Scientist: The target is the phage gp6-like head-tail connector protein: MIDLAKAKLHCRVDHDDEDTLIQAYIDAANEQIQAHLDRKVITTEAERVNENDLVDNKALDAARLLFVAHLYANREATIQATIELPLGYWSLIQPYRNMGV

The starting nanobody, numbered sequentially along its chain, is: EVQLVESGGRLVRTGGSLRLSCAASGYTFSVYAMGWFRQAPGKEREVVAAISGSAKLIWYADSVKGRFTISRDNAKNTVYLQMNSLKPEDTAVYYCARIDFFFLLRVSAESADYWGQGTQVTVSS

The predicted pose of the binder on its target:
Amino acid sequence: MIDLAKAKLHCRVDHDDEDTLIQAYIDAANEQIQAHLDRKVITTEAERVNENDLVDNKALDAARLLFVAHLYANREATIQATIELPLGYWSLIQPYRNMGV
Amino acid sequence: EVQLVESGGRLVRTGGSLRLSCAASGYTFSVYAMGWFRQAPGKEREVVAAISGSAKLIWYADSVKGRFTISRDNAKNTVYLQMNSLKPEDTAVYYCARIDFFFLLRVSAESADYWGQGTQVTVSS
């Protein structure tokens, strides 16, 4: 998991005026990563409900930072719905994706 | 395979209420954002409301704010649209959709990768 301070540092934001927005981007990153994995991400093994639930890790934190930075860079424009995430993001999450049929 | 099945569309009077349901299967429902879209005859399909997998993030079109409520039950793999204070301009086919790429600033039909067959809502004077 990443916090607001780390996300702001990664995006090079030195003020508090956009804290609510950046937090929403963190929440969106957490939601979107789980969809891309087709897996629920859990904090501890005790939280496991399904066999394929994934315990969080540092590779996912790096992917969260890339995702948040992507949203932040594109926050002011009318954005094409097909804006592609960086290849680094996909490289970080690919090993953890649910390999269902 | 991914399947989305809408239900609950019918004829209602102006000022009435209606609840739509969408049953989802074939994927990890609780991690995907879902949306309700509508299409009136001769018009483009437009987004009505969207909800994130955890329900923490919710978005509404301005035309339905305060009247419509999107919700989900992740235990039942179902997303709902509660429609209150219905107007004739709400008449449309309503579609449930899985949202592949959720932008907080904009949700559009291009954000969706799977669609239901639609359910007709007709609001009479």

Colleague: All structures and binding effects here come from computation rather than measurement.

Scientist: The first step changes the binder's Tyr27 to His and Tyr32 to Phe in CDR1, with Ser54 to Asn and Leu57 to Lys in CDR2. What happens?

Colleague: Predicted affinity decreases, so the starting design stays the running best. The variant cannot be placed reliably on the target. Originally, binder Tyr32 hydrogen-bonds to the backbone of target Ala35, Ser54 bonds to target Glu31, and Leu57 rests against target Asp27 and Ala28. Removing the tyrosine hydroxyl or putting a charge at 57 could disturb these contacts, but no mutation is tested alone.

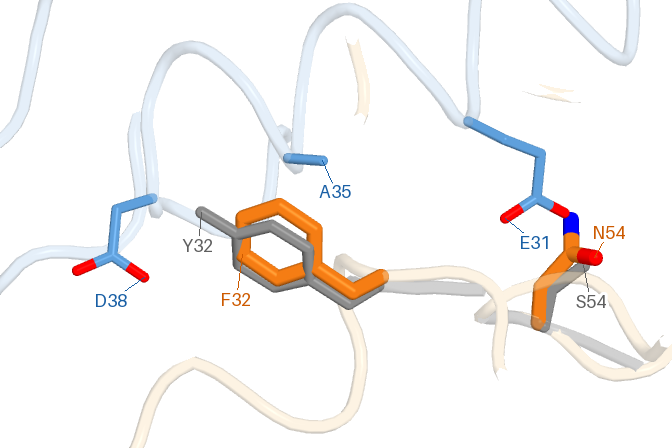
Tyr32 to Phe and Ser54 to Asn overlaid on the earlier pose, with old side chains gray, new ones orange, and target Glu31, Ala35 and Asp38 blue. Only one of the repeated predictions is pictured each time, with dashes for its possible hydrogen bonds; some don't hold up in repeat predictions, and the text doesn't count them.

Scientist: What about Val31 to Ile in CDR1?

Colleague: That is a better predicted binder and becomes the running best. Valine touches target Gln34, Ala35 and Lys40; isoleucine leaves Ala35 and adds the target's Asp38 and Arg39. Its extra carbon probably fits this loop better, even though binder Thr28 loses its contacts with target Asp38.

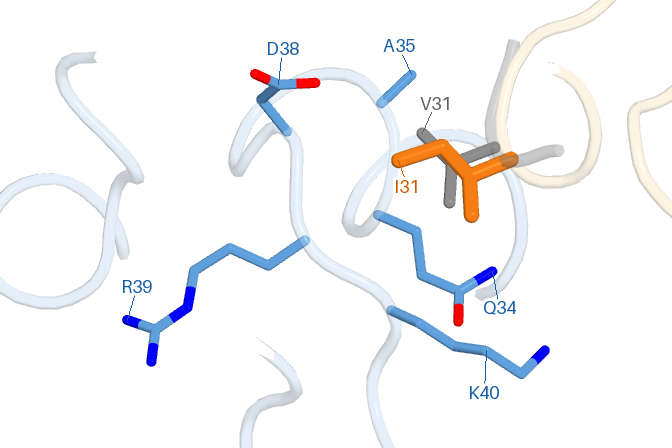
Val31 to Ile beside target Gln34, Ala35, Asp38, Arg39 and Lys40.

Scientist: And Arg106 to Asn with Ser111 to Tyr, both in CDR3?

Colleague: Predicted affinity is about the same, and neither is kept. Position 106 gives up packing against target Gln80 and only grazes Ile79. The tyrosine reaches target Ile83, and binder Phe101 gains target His36 and Leu85. The gains and the loss may cancel.

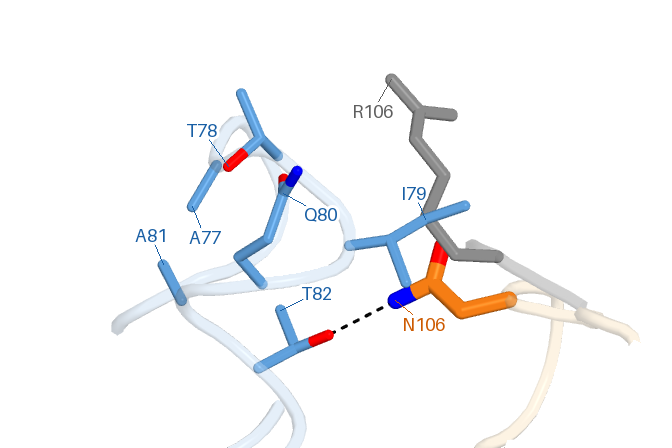
Arg106 to Asn near the target stretch from Ala77 to Thr82.

Scientist: What does Phe103 to Tyr do in CDR3?

Colleague: It leaves predicted affinity essentially unchanged, so Phe103 stays. Either ring lies against target Leu71 and Ile83. Tyrosine loses target Phe67, while binder Leu104 picks up target Tyr25. This nonpolar patch seems to tolerate the hydroxyl without rewarding it.

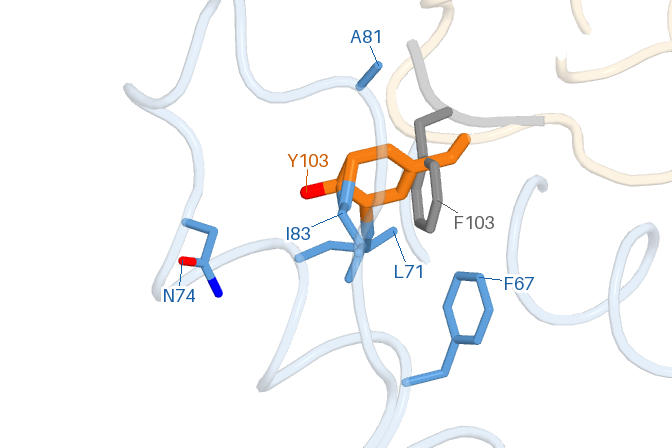
Phe103 to Tyr with target Phe67, Leu71 and Ile83.

Scientist: How does Gly53 to Lys in CDR2 fare?

Colleague: Predicted affinity decreases sharply, and glycine is retained. Its backbone hydrogen-bonds to Glu31 on a target helix, whereas the lysine variant has no dependable bound arrangement. Although lysine could complement glutamate's charge, the loop probably sits too close to the helix to admit a long side chain.

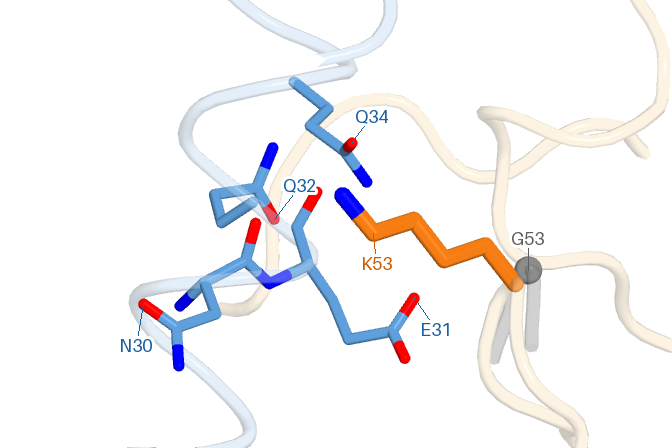
Gly53 to Lys overlaid on the earlier pose, near target Asn30, Glu31, Gln32 and Gln34.

Scientist: This step spans all three binder loops: Ser30 to Asp, Leu57 to Phe, Asp100 to Leu and Arg106 to His. What is the result?

Colleague: Predicted affinity increases greatly, and all four enter the running best. Asp30 forms a salt bridge with target Lys40, where serine had no lasting contact. Phe57 keeps target Asp27 and Ala28 and extends to Ala24. Leu100 packs against target Ala35 and His36, its backbone hydrogen bond moving from target Gln32 to His36. Position 106 shifts from target Gln80 to Ile79, and binder Phe101 gains target His36 and Trp90. Charge pairing and broader nonpolar coverage plausibly help, though the credit cannot be divided.

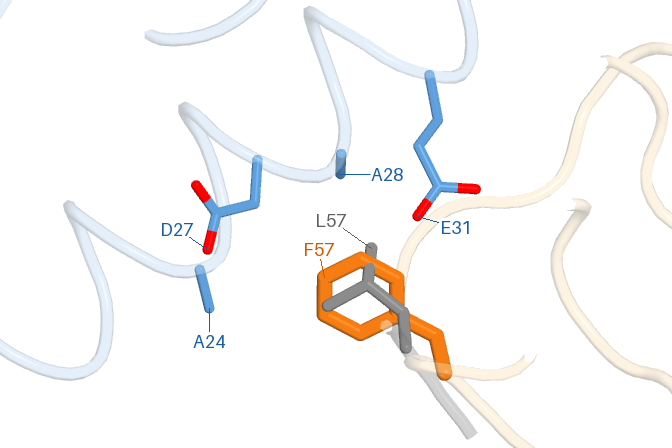
Leu57 to Phe beside target Ala24, Asp27, Ala28 and Glu31.

Scientist: What follows from Tyr32 to His in CDR1?

Colleague: It makes a poorer predicted binder, so tyrosine stays. Histidine still touches target Ala35 and hydrogen-bonds to target Asp38, but loses the bond to the Ala35 backbone. The shorter side chain may be unable to reach both partners. Contacts also shift in the other loops, so that bond may be only part of the explanation.

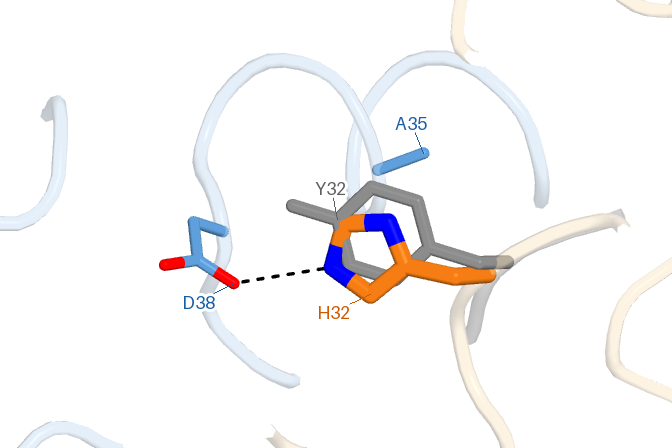
Tyr32 to His with target Ala35 and Asp38.

Scientist: Suppose CDR2 takes Ser52 to Lys and Ser54 to His, while CDR3 takes Phe103 to His and Glu110 to Arg?

Colleague: There is a large decrease in predicted affinity, and the set is dropped. No trustworthy complex emerges. In the running best, both serines sit by target Glu31, with Ser54 hydrogen-bonded to it, and Phe103 meets target Phe67, Leu71 and Thr82. Crowding at Glu31 or a more polar ring at 103 could be responsible. Binder Glu110 has no regular contact to lose.

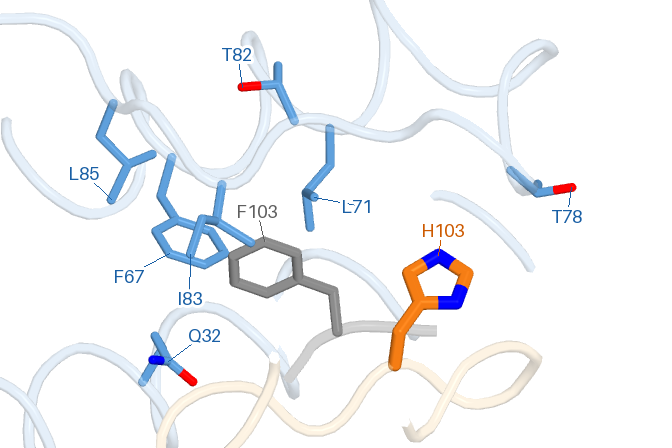
Phe103 to His among target Phe67, Leu71, Thr82 and Ile83.

Scientist: How about the binder's Tyr32 to Asn, Ser52 to Gly, Ser54 to Thr and Leu104 to Trp?

Colleague: This is a far poorer predicted binder, with no reliable placement, and nothing carries forward. Leu104 in CDR3 normally lies against target Ala24 and Tyr25, where tryptophan may be too bulky. The hydrogen bonds from binder Tyr32 and Ser54 are also at risk, so the cause is unresolved.

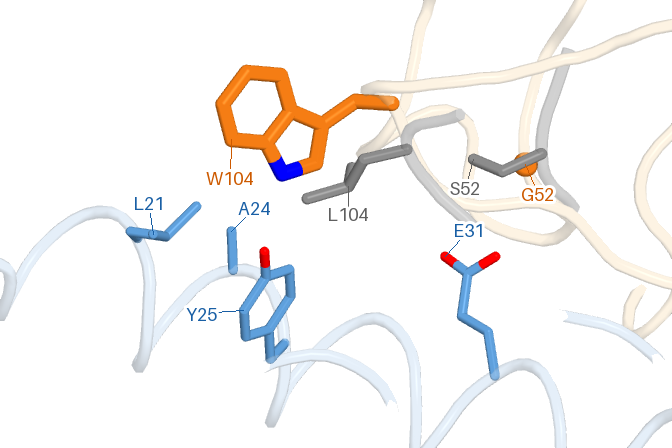
Leu104 to Trp and Ser52 to Gly with target Leu21, Ala24, Tyr25 and Glu31.

Scientist: And Ser52 to Asn alone, in CDR2?

Colleague: Predicted affinity decreases steeply, so serine remains. Serine only brushes target Glu31, while asparagine packs against it and adds a hydrogen bond. However, binder Phe57 loses target Ala28, and the backbone bond from Leu100 switches from target His36 to Gln32. The larger residue may nudge the binder out of position, though these contacts hardly explain so large an effect. An added hydrogen bond does not guarantee a gain.

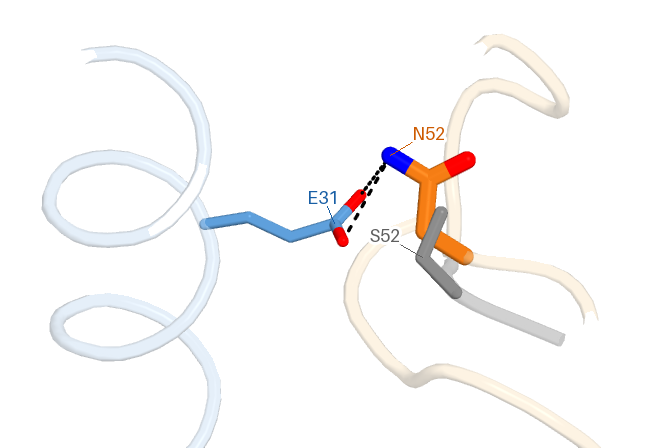
Ser52 to Asn beside target Glu31.

Scientist: What comes of Phe57 to Trp in CDR2 with His106 to Val in CDR3?

Colleague: The pair gives a poorer predicted binder and is not kept. Tryptophan trades target Ala24 for Glu31, valine trades target Ile79 for Gln80, and binder Leu104 loses target Tyr25. Both mutations exchange a nonpolar partner for a polar one, which may suit these hydrophobic side chains less well.

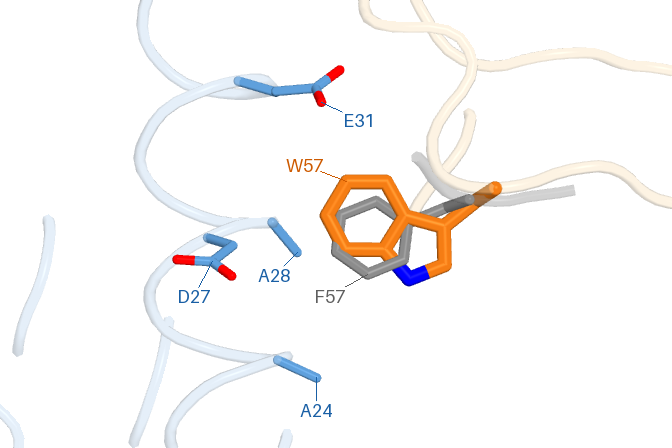
Phe57 to Trp against target Ala24, Asp27, Ala28 and Glu31.

Scientist: Next are the binder's Tyr32 to Ala and Ser52 to Asn, plus Leu105 to Tyr and Ser108 to Ile in CDR3. How do they do?

Colleague: Predicted affinity decreases greatly, leaving the running best unchanged. Ala32 cannot make tyrosine's hydrogen bonds. Asn52 bonds to target Glu31, but the backbones of binder Gly53 and Ser54 let go of it, and binder Lys56 loses its salt bridge to target Asp27. Tyr105 finds no stable partner. New contacts, including Ile108 with target Gln80, apparently cannot compensate.

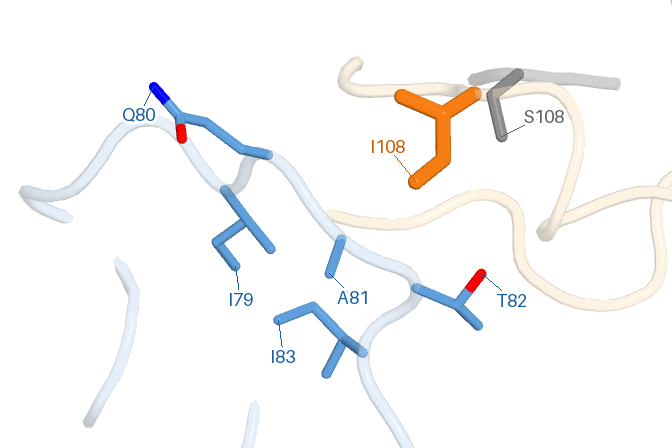
Ser108 to Ile near the target stretch from Ile79 to Ile83.

Scientist: What about Tyr32 to Val in CDR1 with Phe57 to Thr in CDR2?

Colleague: That yields a much poorer predicted binder, so both rings stay. How the variant would sit is uncertain. Valine cannot reproduce tyrosine's hydrogen bonds to target Ala35 and Asp38, and threonine offers less surface to target Ala24, Asp27 and Ala28. Either loss could matter.

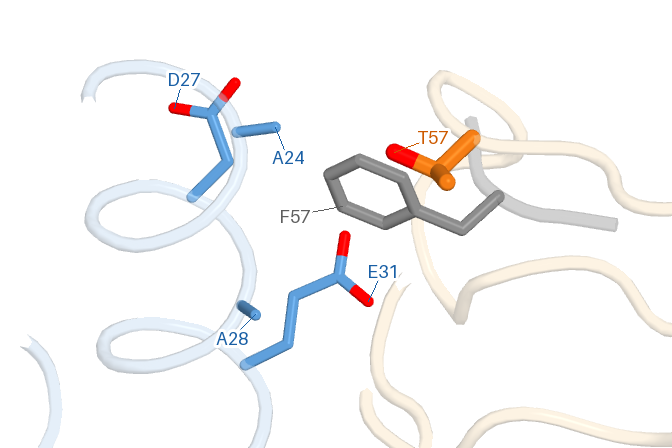
Phe57 to Thr with target Ala24, Asp27, Ala28 and Glu31.

Scientist: And Ile31 to Val with Tyr32 to Asp, both in CDR1?

Colleague: Predicted affinity decreases markedly, no convincing pose appears, and neither is adopted. Valine undoes the earlier favorable mutation at 31. Aspartate removes the ring from target Ala35 and would put a negative charge near target Asp38, where repulsion is plausible.

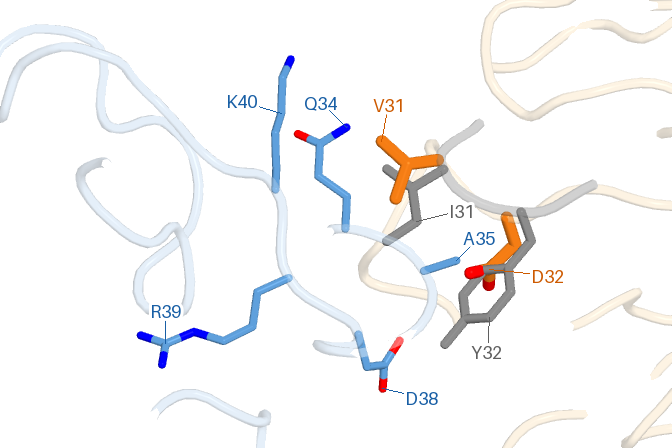
Ile31 to Val and Tyr32 to Asp beside target Gln34, Ala35, Asp38 and Lys40.

Scientist: What happens with Phe101 to His and Ser111 to Asp in CDR3?

Colleague: Predicted affinity increases, making this the running best. His101 keeps phenylalanine's packing against target His36 and Trp90 and loses Ile83, but adds a hydrogen bond to target His36 and a backbone bond to target Gln80. Asp111 also bonds to Gln80, whereas serine merely skimmed target Ile83. Binder Leu100 loses target Ala35. Adding polar partners while retaining a ring may explain the gain, though neither mutation is isolated.

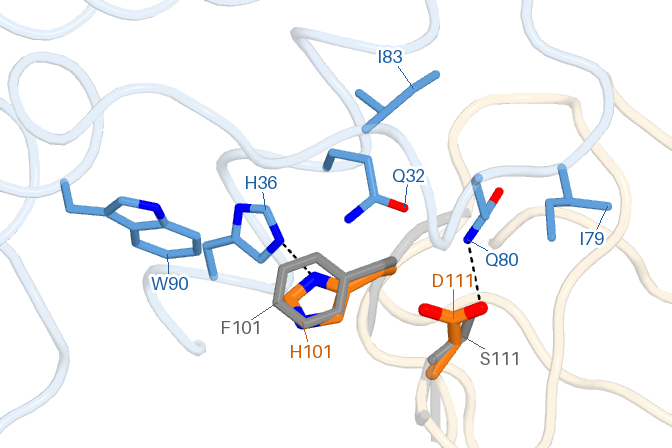
Phe101 to His and Ser111 to Asp with target His36, Gln80, Ile83 and Trp90.

Scientist: How do Ser52 to Arg in CDR2 and Phe103 to Ser in CDR3 fare?

Colleague: They make a far poorer predicted binder, without a credible bound structure, and are discarded. In the running best, Phe103 nestles among target Gln32, Phe67, Leu71, Gln80, Ile83 and Leu85. Serine would probably leave that space unfilled, while arginine may crowd the approach to target Glu31.

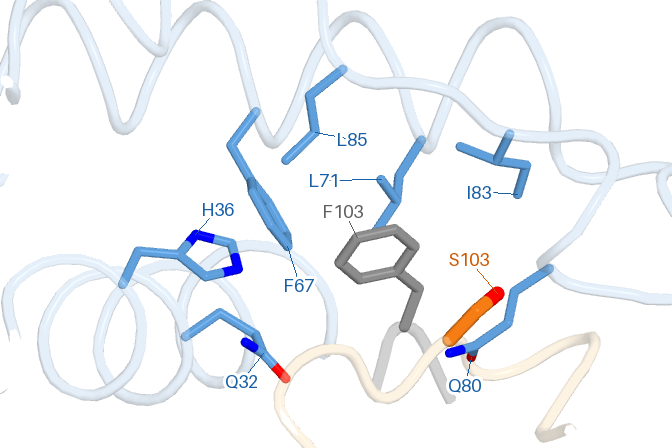
Phe103 to Ser overlaid on the earlier pose, among target Phe67, Leu71, Ile83 and Leu85.

Scientist: Which design is best overall?

Colleague: The one carrying Ser30 to Asp, Val31 to Ile, Leu57 to Phe, Asp100 to Leu, Phe101 to His, Arg106 to His and Ser111 to Asp. It is a far better predicted binder than the start, with a confidently modelled interface: EVQLVESGGRLVRTGGSLRLSCAASGYTFDIYAMGWFRQAPGKEREVVAAISGSAKFIWYADSVKGRFTISRDNAKNTVYLQMNSLKPEDTAVYYCARILHFFLLHVSAEDADYWGQGTQVTVSS

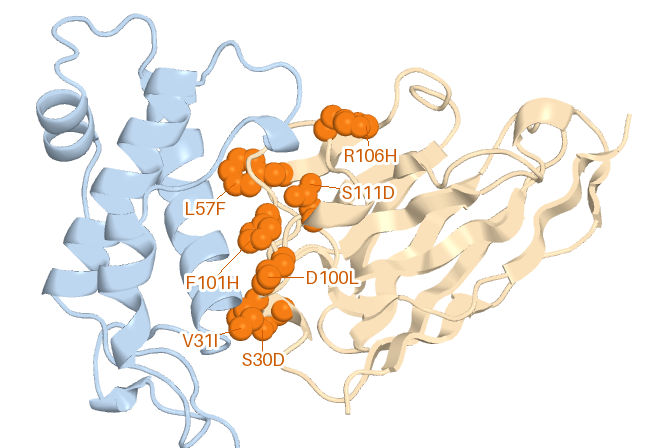
The final complex, with the target pale blue, the binder pale orange and side chains that differ from the start as orange spheres.

Scientist: So what does this target want from a binder?

Colleague: In CDR1, the predictions favor an acidic residue at 30 facing target Lys40, isoleucine at 31 against the same target loop, and tyrosine at 32 bridging target Ala35 and Asp38. In CDR2, they favor small residues, Ser52, Gly53 and Ser54, around target Glu31, with Lys56 pairing with target Asp27 and Phe57 covering the neighboring helix surface.

In CDR3, they favor Leu100 and His101 against target His36, and phenylalanine or tyrosine at 103 by target Leu71 and Ile83. Binder Leu104 and Leu105 supply nonpolar packing, while His106 and Asp111 engage the target's Ile79 and Gln80 region. Support for the new residues at 30, 57, 100, 101, 106 and 111 comes only from combined mutations.

The predictions argue most directly against lysine at binder position 53, asparagine at 52 and histidine at 32. Every variant replacing Tyr32 or Ser52 is a poorer predicted binder, and combined mutations also caution against small or more polar residues such as serine or histidine at 103.